Client: My target is an Asp23/Gls24 family envelope stress response protein from Chloroflexota, possibly just one domain of it.

Target sequence: MSETNPLGNIFVSHRAIASIAHMAAIESYGVVGLAAKNLAEDLANKIVKDPSKGVEVEFKDDGIIVDLYIIVEYGTRIKMVTSSVAENVRYQIEKWLELPVKEVNVHVRGLRISDTD

Starting minibinder: SKFLLFLLVVYQIVQEWNKKKPMTEEELEKYFERMLDRQDDFSEEQKEMARKEFRKMMEAAKKQ

This is the structural model for those sequences.
Amino acid sequence: MSETNPLGNIFVSHRAIASIAHMAAIESYGVVGLAAKNLAEDLANKIVKDPSKGVEVEFKDDGIIVDLYIIVEYGTRIKMVTSSVAENVRYQIEKWLELPVKEVNVHVRGLRISDTD
Amino acid sequence: SKFLLFLLVVYQIVQEWNKKKPMTEEELEKYFERMLDRQDDFSEEQKEMARKEFRKMMEAAKKQ
Repeated sequence: MSETNPLGNIFVSHRAIASIAHMAAIESYGVVGLAAKNLAEDLANKIVKDPSKGVEVEFKDDGIIVDLYIIVEYGTRIKMVTSSVAENVRYQIEKWLELPVKEVNVHVRGLRISDTD
Repeated sequence: SKFLLFLLVVYQIVQEWNKKKPMTEEELEKYFERMLDRQDDFSEEQKEMARKEFRKMMEAAKKQ
């Protein structure tokens, strides 16, 4: 008898999952922010503050697919940053929700130069 | 804050539970306790506050 059923008996909204993913990405080294997938989403996010900005969540039969659109600090090793983000996002979602994560896809949309770090 | 996000996530879970009743109240409480126990950076005070808020959410949801 299964004591948990991550996709059958526990209903978690796209927004909840996206918020956890957003937090995990923001706290990852080298990430300075998330950006909307395209220009229209950026305009909507400026009008409506969205804590899941730059995160898309899709439910599949055998797990969740998460797509993130990040802005990376200039001078960091991009492949290391994207791998670290993917690992942290998966870890936090599975830790918080006990939901299987099939894929975490990390897309770099921009680079920023920071004087404060 | 991570704690406030946690409460928001729990609230959303309780709301979805109340709409669809995919599990018993006891099963939901066990799931919540597992979520809370995995938060290794919460103080005991925060954990107790989260438990109080969860109970309030459950009572409010059942009255809806």

How does the binder sit?

Consultant: Every structure and binding outcome here is predicted from modeled complexes, not measured. The binder's first helix lies across the target's Ala16, Ser19, Ile20, Met23 and Trp96, and with the following loop reaches target residues Asn9 to Ser13. Its second helix and the loop after it meet the target from Lys95 to Glu98.

Client: What does phenylalanine in place of the binder's Leu5 do?

Consultant: Leu5, on the first helix, rests against the target's Ser19, Met23 and Trp96. The mutant is far inferior by the score. Phenylalanine keeps only Met23, and the binder's Gln12 loses its hydrogen bond to target Ser13. The ring probably fits poorly and shifts the helix.

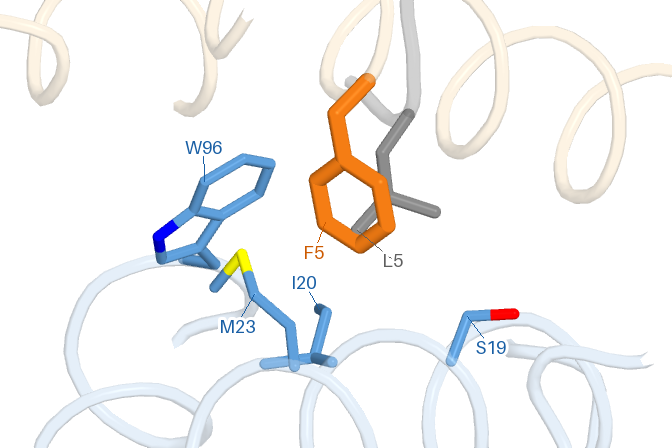
Phenylalanine in place of Leu5 near target Met23 and Trp96, with the old side chain gray, the new one orange and target residues blue. Here and below, any dashes link polar atoms that lie close in one sampled model; the text follows the consensus of the predictions, so the two can differ.

Client: And tyrosine in place of Gln39?

Consultant: Gln39 follows the binder's second helix and leans on target Trp96. The predicted effect is strongly negative. No reliable binding arrangement emerges, so crowding by the ring is only a guess.

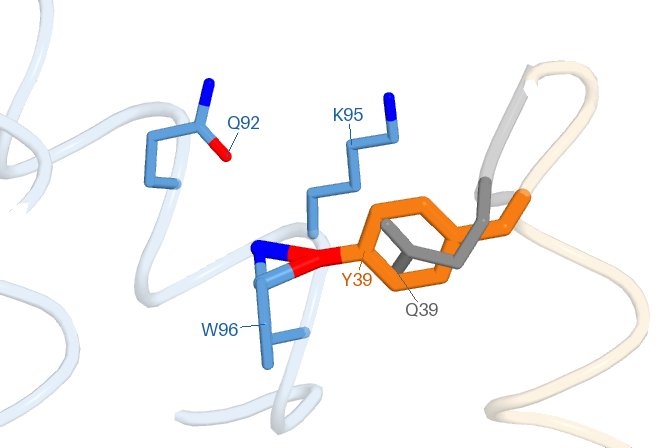
Tyrosine in place of Gln39, with target Gln92, Lys95 and Trp96.

Client: What about asparagine in place of Leu5?

Consultant: This puts a small polar group where leucine meets the target's Ser19, Met23 and Trp96. It is much inferior by the score, and the binder's placement becomes uncertain. Together with phenylalanine, it suggests that this spot needs both leucine's greasiness and its shape.

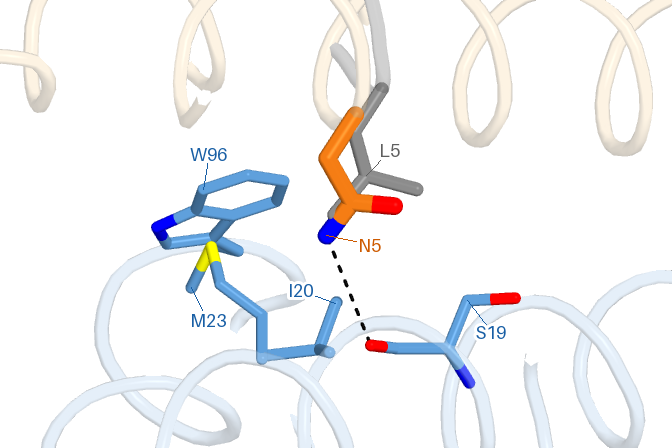
Asparagine in place of Leu5, with target Ser19, Ile20, Met23 and Trp96.

Client: How does arginine in place of Lys2 fare?

Consultant: The binder's Lys2 touches target Met23 and Trp96, close to the like charge of Lys95. The predicted effect is about neutral, so the starting design remains the current lead. Arginine keeps those neighbors, adding a salt bridge to target Glu27 and a hydrogen bond to Gln92. Such exposed bonds may gain little over bonding with water.

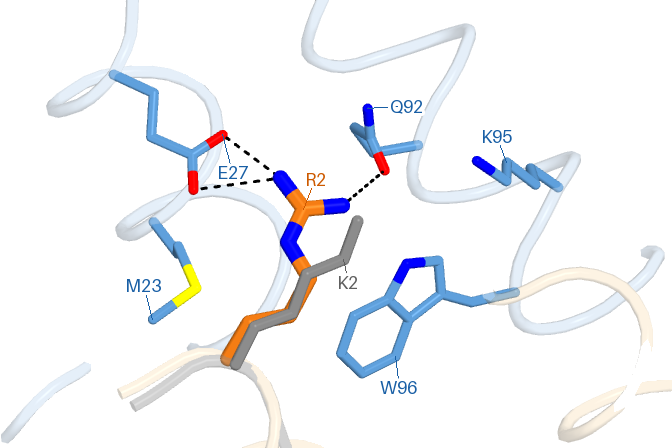
Arginine in place of Lys2, with target Met23, Glu27, Gln92, Lys95 and Trp96.

Client: Suppose we put phenylalanine in place of Val9.

Consultant: Val9, on the binder's first helix, nestles against target Ile20 and Trp96. By the score, the mutant is inferior by a wide margin. It has no dependable modeled position, perhaps because the ring needs more room than the site offers.

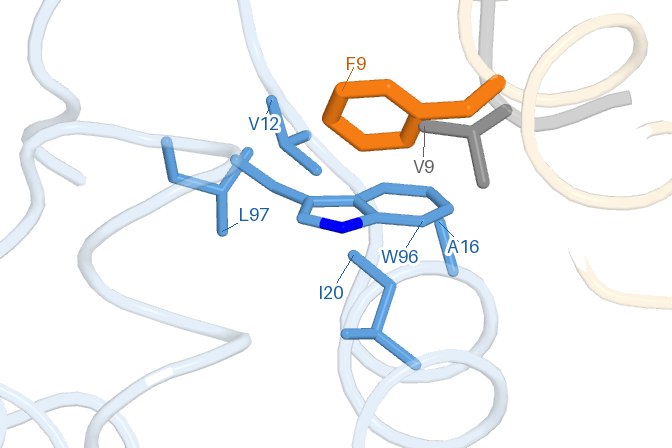
Phenylalanine in place of Val9, with target Ala16, Ile20, Trp96 and Leu97.

Client: On the second helix, what about asparagine in place of Arg34?

Consultant: Arg34 lies along target Glu98 and forms a salt bridge with it. The predicted effect is negative. Short and uncharged, asparagine holds no lasting contact with the target. A hydrogen bond appears between binder Glu27 and target Ser2, but apparently does not compensate.

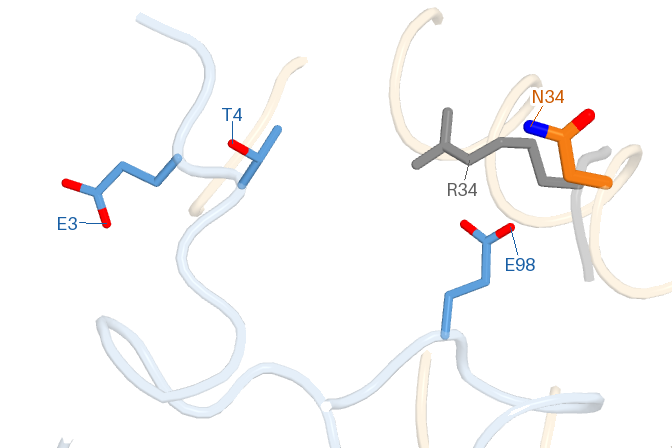
Asparagine in place of Arg34, with target Glu3, Thr4 and Glu98.

Client: And asparagine in place of Gln12?

Consultant: The binder's Gln12 hydrogen-bonds to target Ser13 and touches Ala16. The two designs are about level by the score, and the mutation is not kept. The shorter amide only grazes those residues, which suggests glutamine's contacts contribute little.

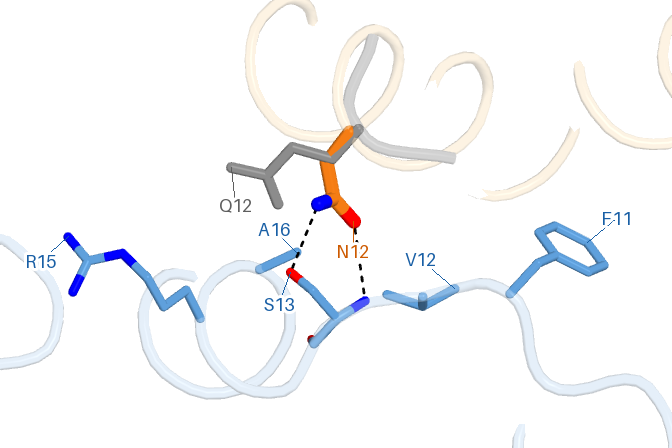
Asparagine in place of Gln12, with target Ser13, Arg15 and Ala16.

Client: What happens with histidine in place of Tyr31?

Consultant: Tyr31, on the binder's second helix, contacts target Ile10, Leu97 and Glu98, and hydrogen-bonds to the Leu97 backbone. This step has a large negative predicted effect, leaving the docking unresolved. A smaller, more polar ring probably cannot supply the same reach and nonpolar surface.

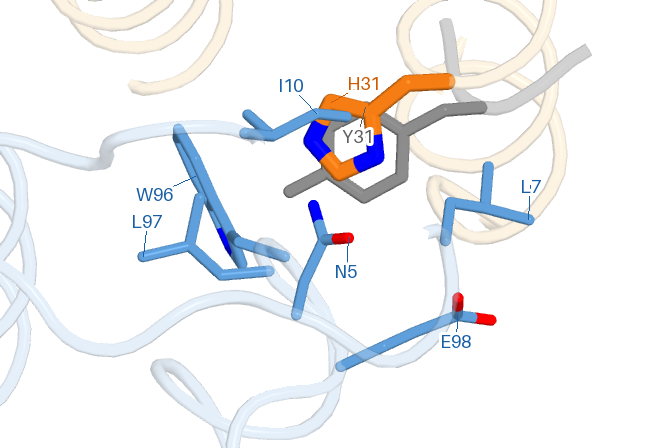
Histidine in place of Tyr31, with target Ile10, Leu97 and Glu98.

Client: How about lysine in place of Arg34?

Consultant: That retains the positive charge that pairs with target Glu98. The mutant is inferior by the score. Lysine only brushes Glu98, and the salt bridge is gone. Since asparagine also loses it, arginine's length and broad charged tip seem to matter.

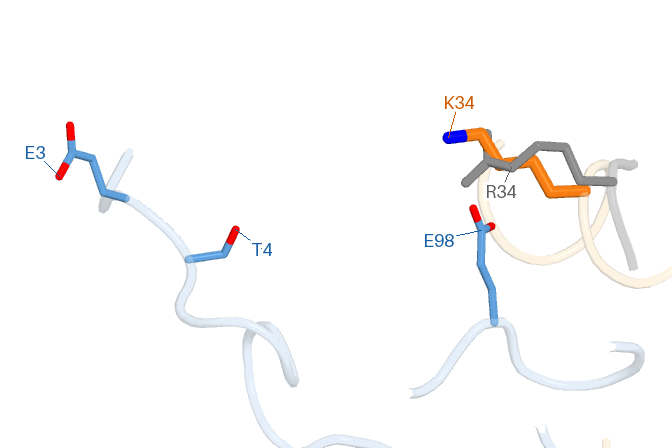
Lysine in place of Arg34, with target Glu3, Thr4 and Glu98.

Client: And leucine in place of Val9?

Consultant: This adds one carbon to the side chain facing target Ile20 and Trp96. The predicted effect is sharply negative, with no trustworthy placement of the binder. Both larger replacements fare badly, so I infer a tight space suited to valine.

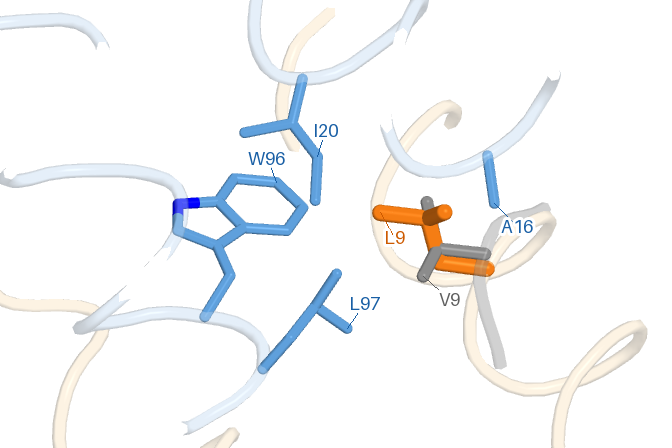
Leucine in place of Val9, with target Ala16, Ile20, Trp96 and Leu97.

Client: What does phenylalanine in place of Tyr31 give?

Consultant: It removes just the hydroxyl from the residue touching target Ile10, Leu97 and Glu98. The result is inferior by the score. The ring still meets Leu97, but its other contacts and the backbone hydrogen bond vanish, as does the bond from binder Gln12 to target Ser13. The hydroxyl likely anchors the ring.

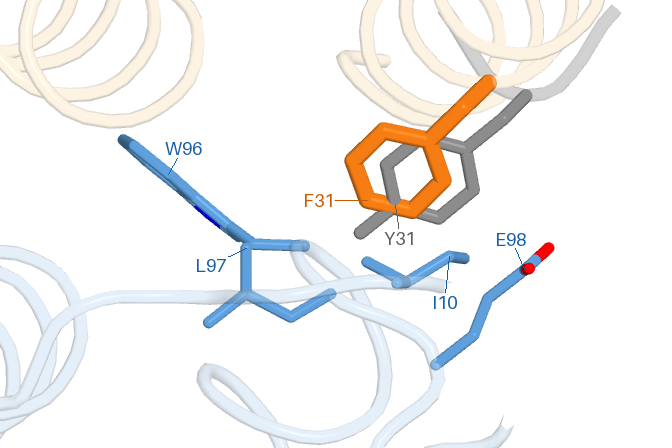
Phenylalanine in place of Tyr31, with target Ile10, Trp96, Leu97 and Glu98.

Client: What about aspartate in place of Met35?

Consultant: Met35, on the binder's second helix, only skims target Trp96 and Leu97. The predicted effect is heavily negative, and the complex has no convincing arrangement. Those faint contacts do not explain so large a loss. A charge may be costly in these greasy surroundings, or may disturb the binder's own fold.

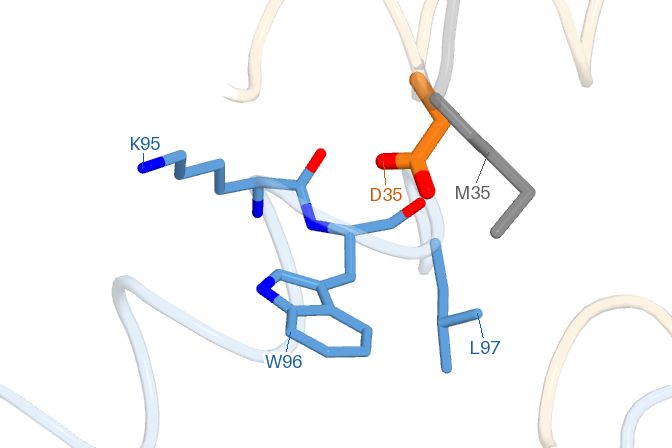
Aspartate in place of Met35, laid onto the earlier design's pose, with target Lys95, Trp96 and Leu97.

Client: And aspartate in place of Gln12?

Consultant: This brings a negative charge to where glutamine meets target Ser13 and Ala16. The mutant is superior by the score and becomes the current lead. Aspartate keeps those contacts and also hydrogen-bonds to the Ser13 backbone. Similarly sized asparagine makes no difference, so charge is the likely cause: a carboxylate suits the start of a helix, with the target's positive Arg15 nearby.

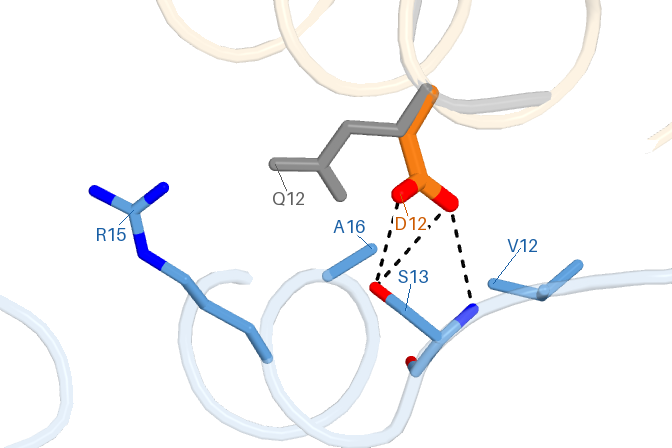
Aspartate in place of Gln12, with target Val12, Ser13, Arg15 and Ala16.

Client: With Asp12 kept, what does isoleucine in place of the binder's Met23 do?

Consultant: That methionine, in the loop between the helices, touches target Asn9 and Ile10. The predicted effect is positive, and the current lead now carries both mutations. Isoleucine contacts target Phe11 instead, and binder Ile13 joins it there, while binder Lys20 lets go. Asp12 loses its contacts with target Ala16 and the Ser13 backbone. Closer nonpolar packing around Phe11 plausibly outweighs these losses.

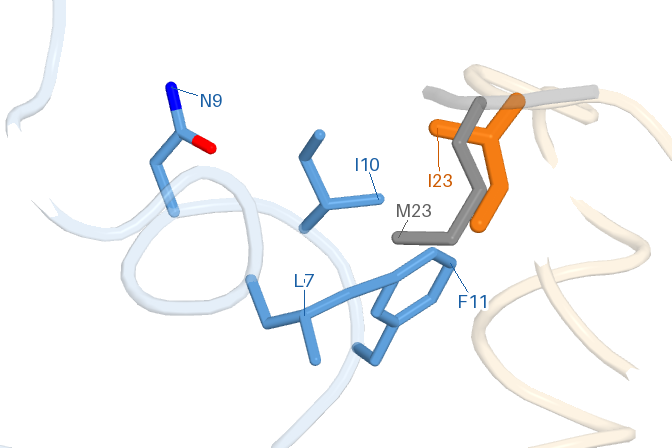
Isoleucine in place of binder Met23, with target Asn9, Ile10 and Phe11.

Client: What about valine in place of Tyr31?

Consultant: In the current lead, Tyr31 rests on target Leu97 and Glu98 and bonds to the Leu97 backbone. Valine is far inferior by the score. It gives up all of that and touches target Leu7 instead. Of the replacements here, phenylalanine costs least, suggesting that both the large ring and its hydroxyl count.

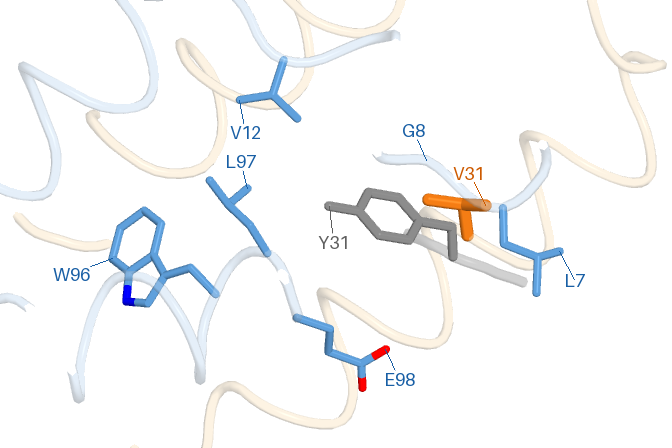
Valine in place of Tyr31, with target Leu7, Trp96, Leu97 and Glu98.

Client: And glycine in place of Ile13?

Consultant: Ile13, on the binder's first helix, presses against target Phe11. The predicted effect is negative, and large. Glycine hardly reaches Phe11, although binder Leu28 now does, and binder Val9 gains target Ala16. Losing the side chain probably leaves a gap, and glycine also tends to loosen helices.

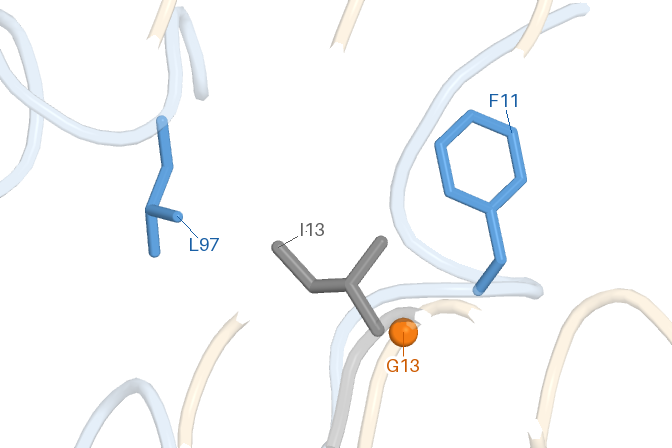
Glycine in place of Ile13, with target Phe11 and Leu97.

Client: Which design is best overall?

Consultant: The one with aspartate in place of Gln12 and isoleucine in place of Met23. It is far superior to the start by the score, and its interface is predicted with confidence. In this model, Asp12 bonds to target Ser13 and forms a salt bridge with Arg15.

Final sequence: SKFLLFLLVVYDIVQEWNKKKPITEEELEKYFERMLDRQDDFSEEQKEMARKEFRKMMEAAKKQ

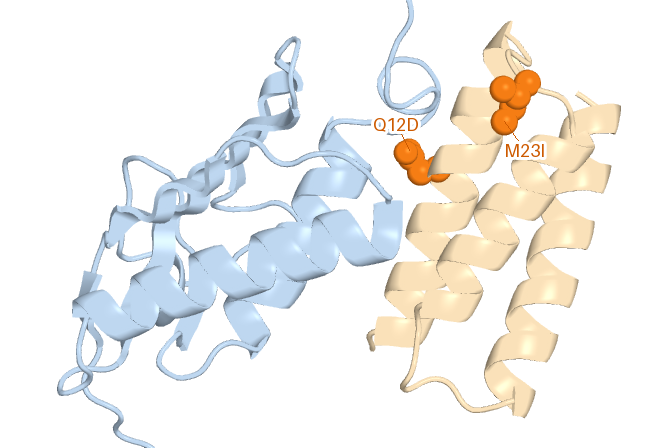
The final complex, with the target pale blue, the binder pale orange and side chains that differ from the start as orange spheres.

Client: So what does this target want from a binder?

Consultant: The predictions favor well-fitted nonpolar side chains at two patches. Around the target's Ile20, Met23 and Trp96, that means leucine at binder position 5 and compact valine at 9, with Phe6 also against Trp96. Around target Phe11, it means isoleucine at binder positions 13 and 23.

They also favor specific polar partners: binder Asp12 for target Ser13 and Arg15, Tyr31 for the Leu97 backbone, and Arg34 for Glu98. Binder Arg38 and Asp40 pair with target Glu98 and Lys95, though neither is varied here. Position 2 accepts lysine or arginine.

The predictions argue against extra bulk at binder positions 5, 9 and 39, asparagine at 5, aspartate at 35 and glycine at 13. Even close substitutes for Tyr31 and Arg34 are expected to weaken binding.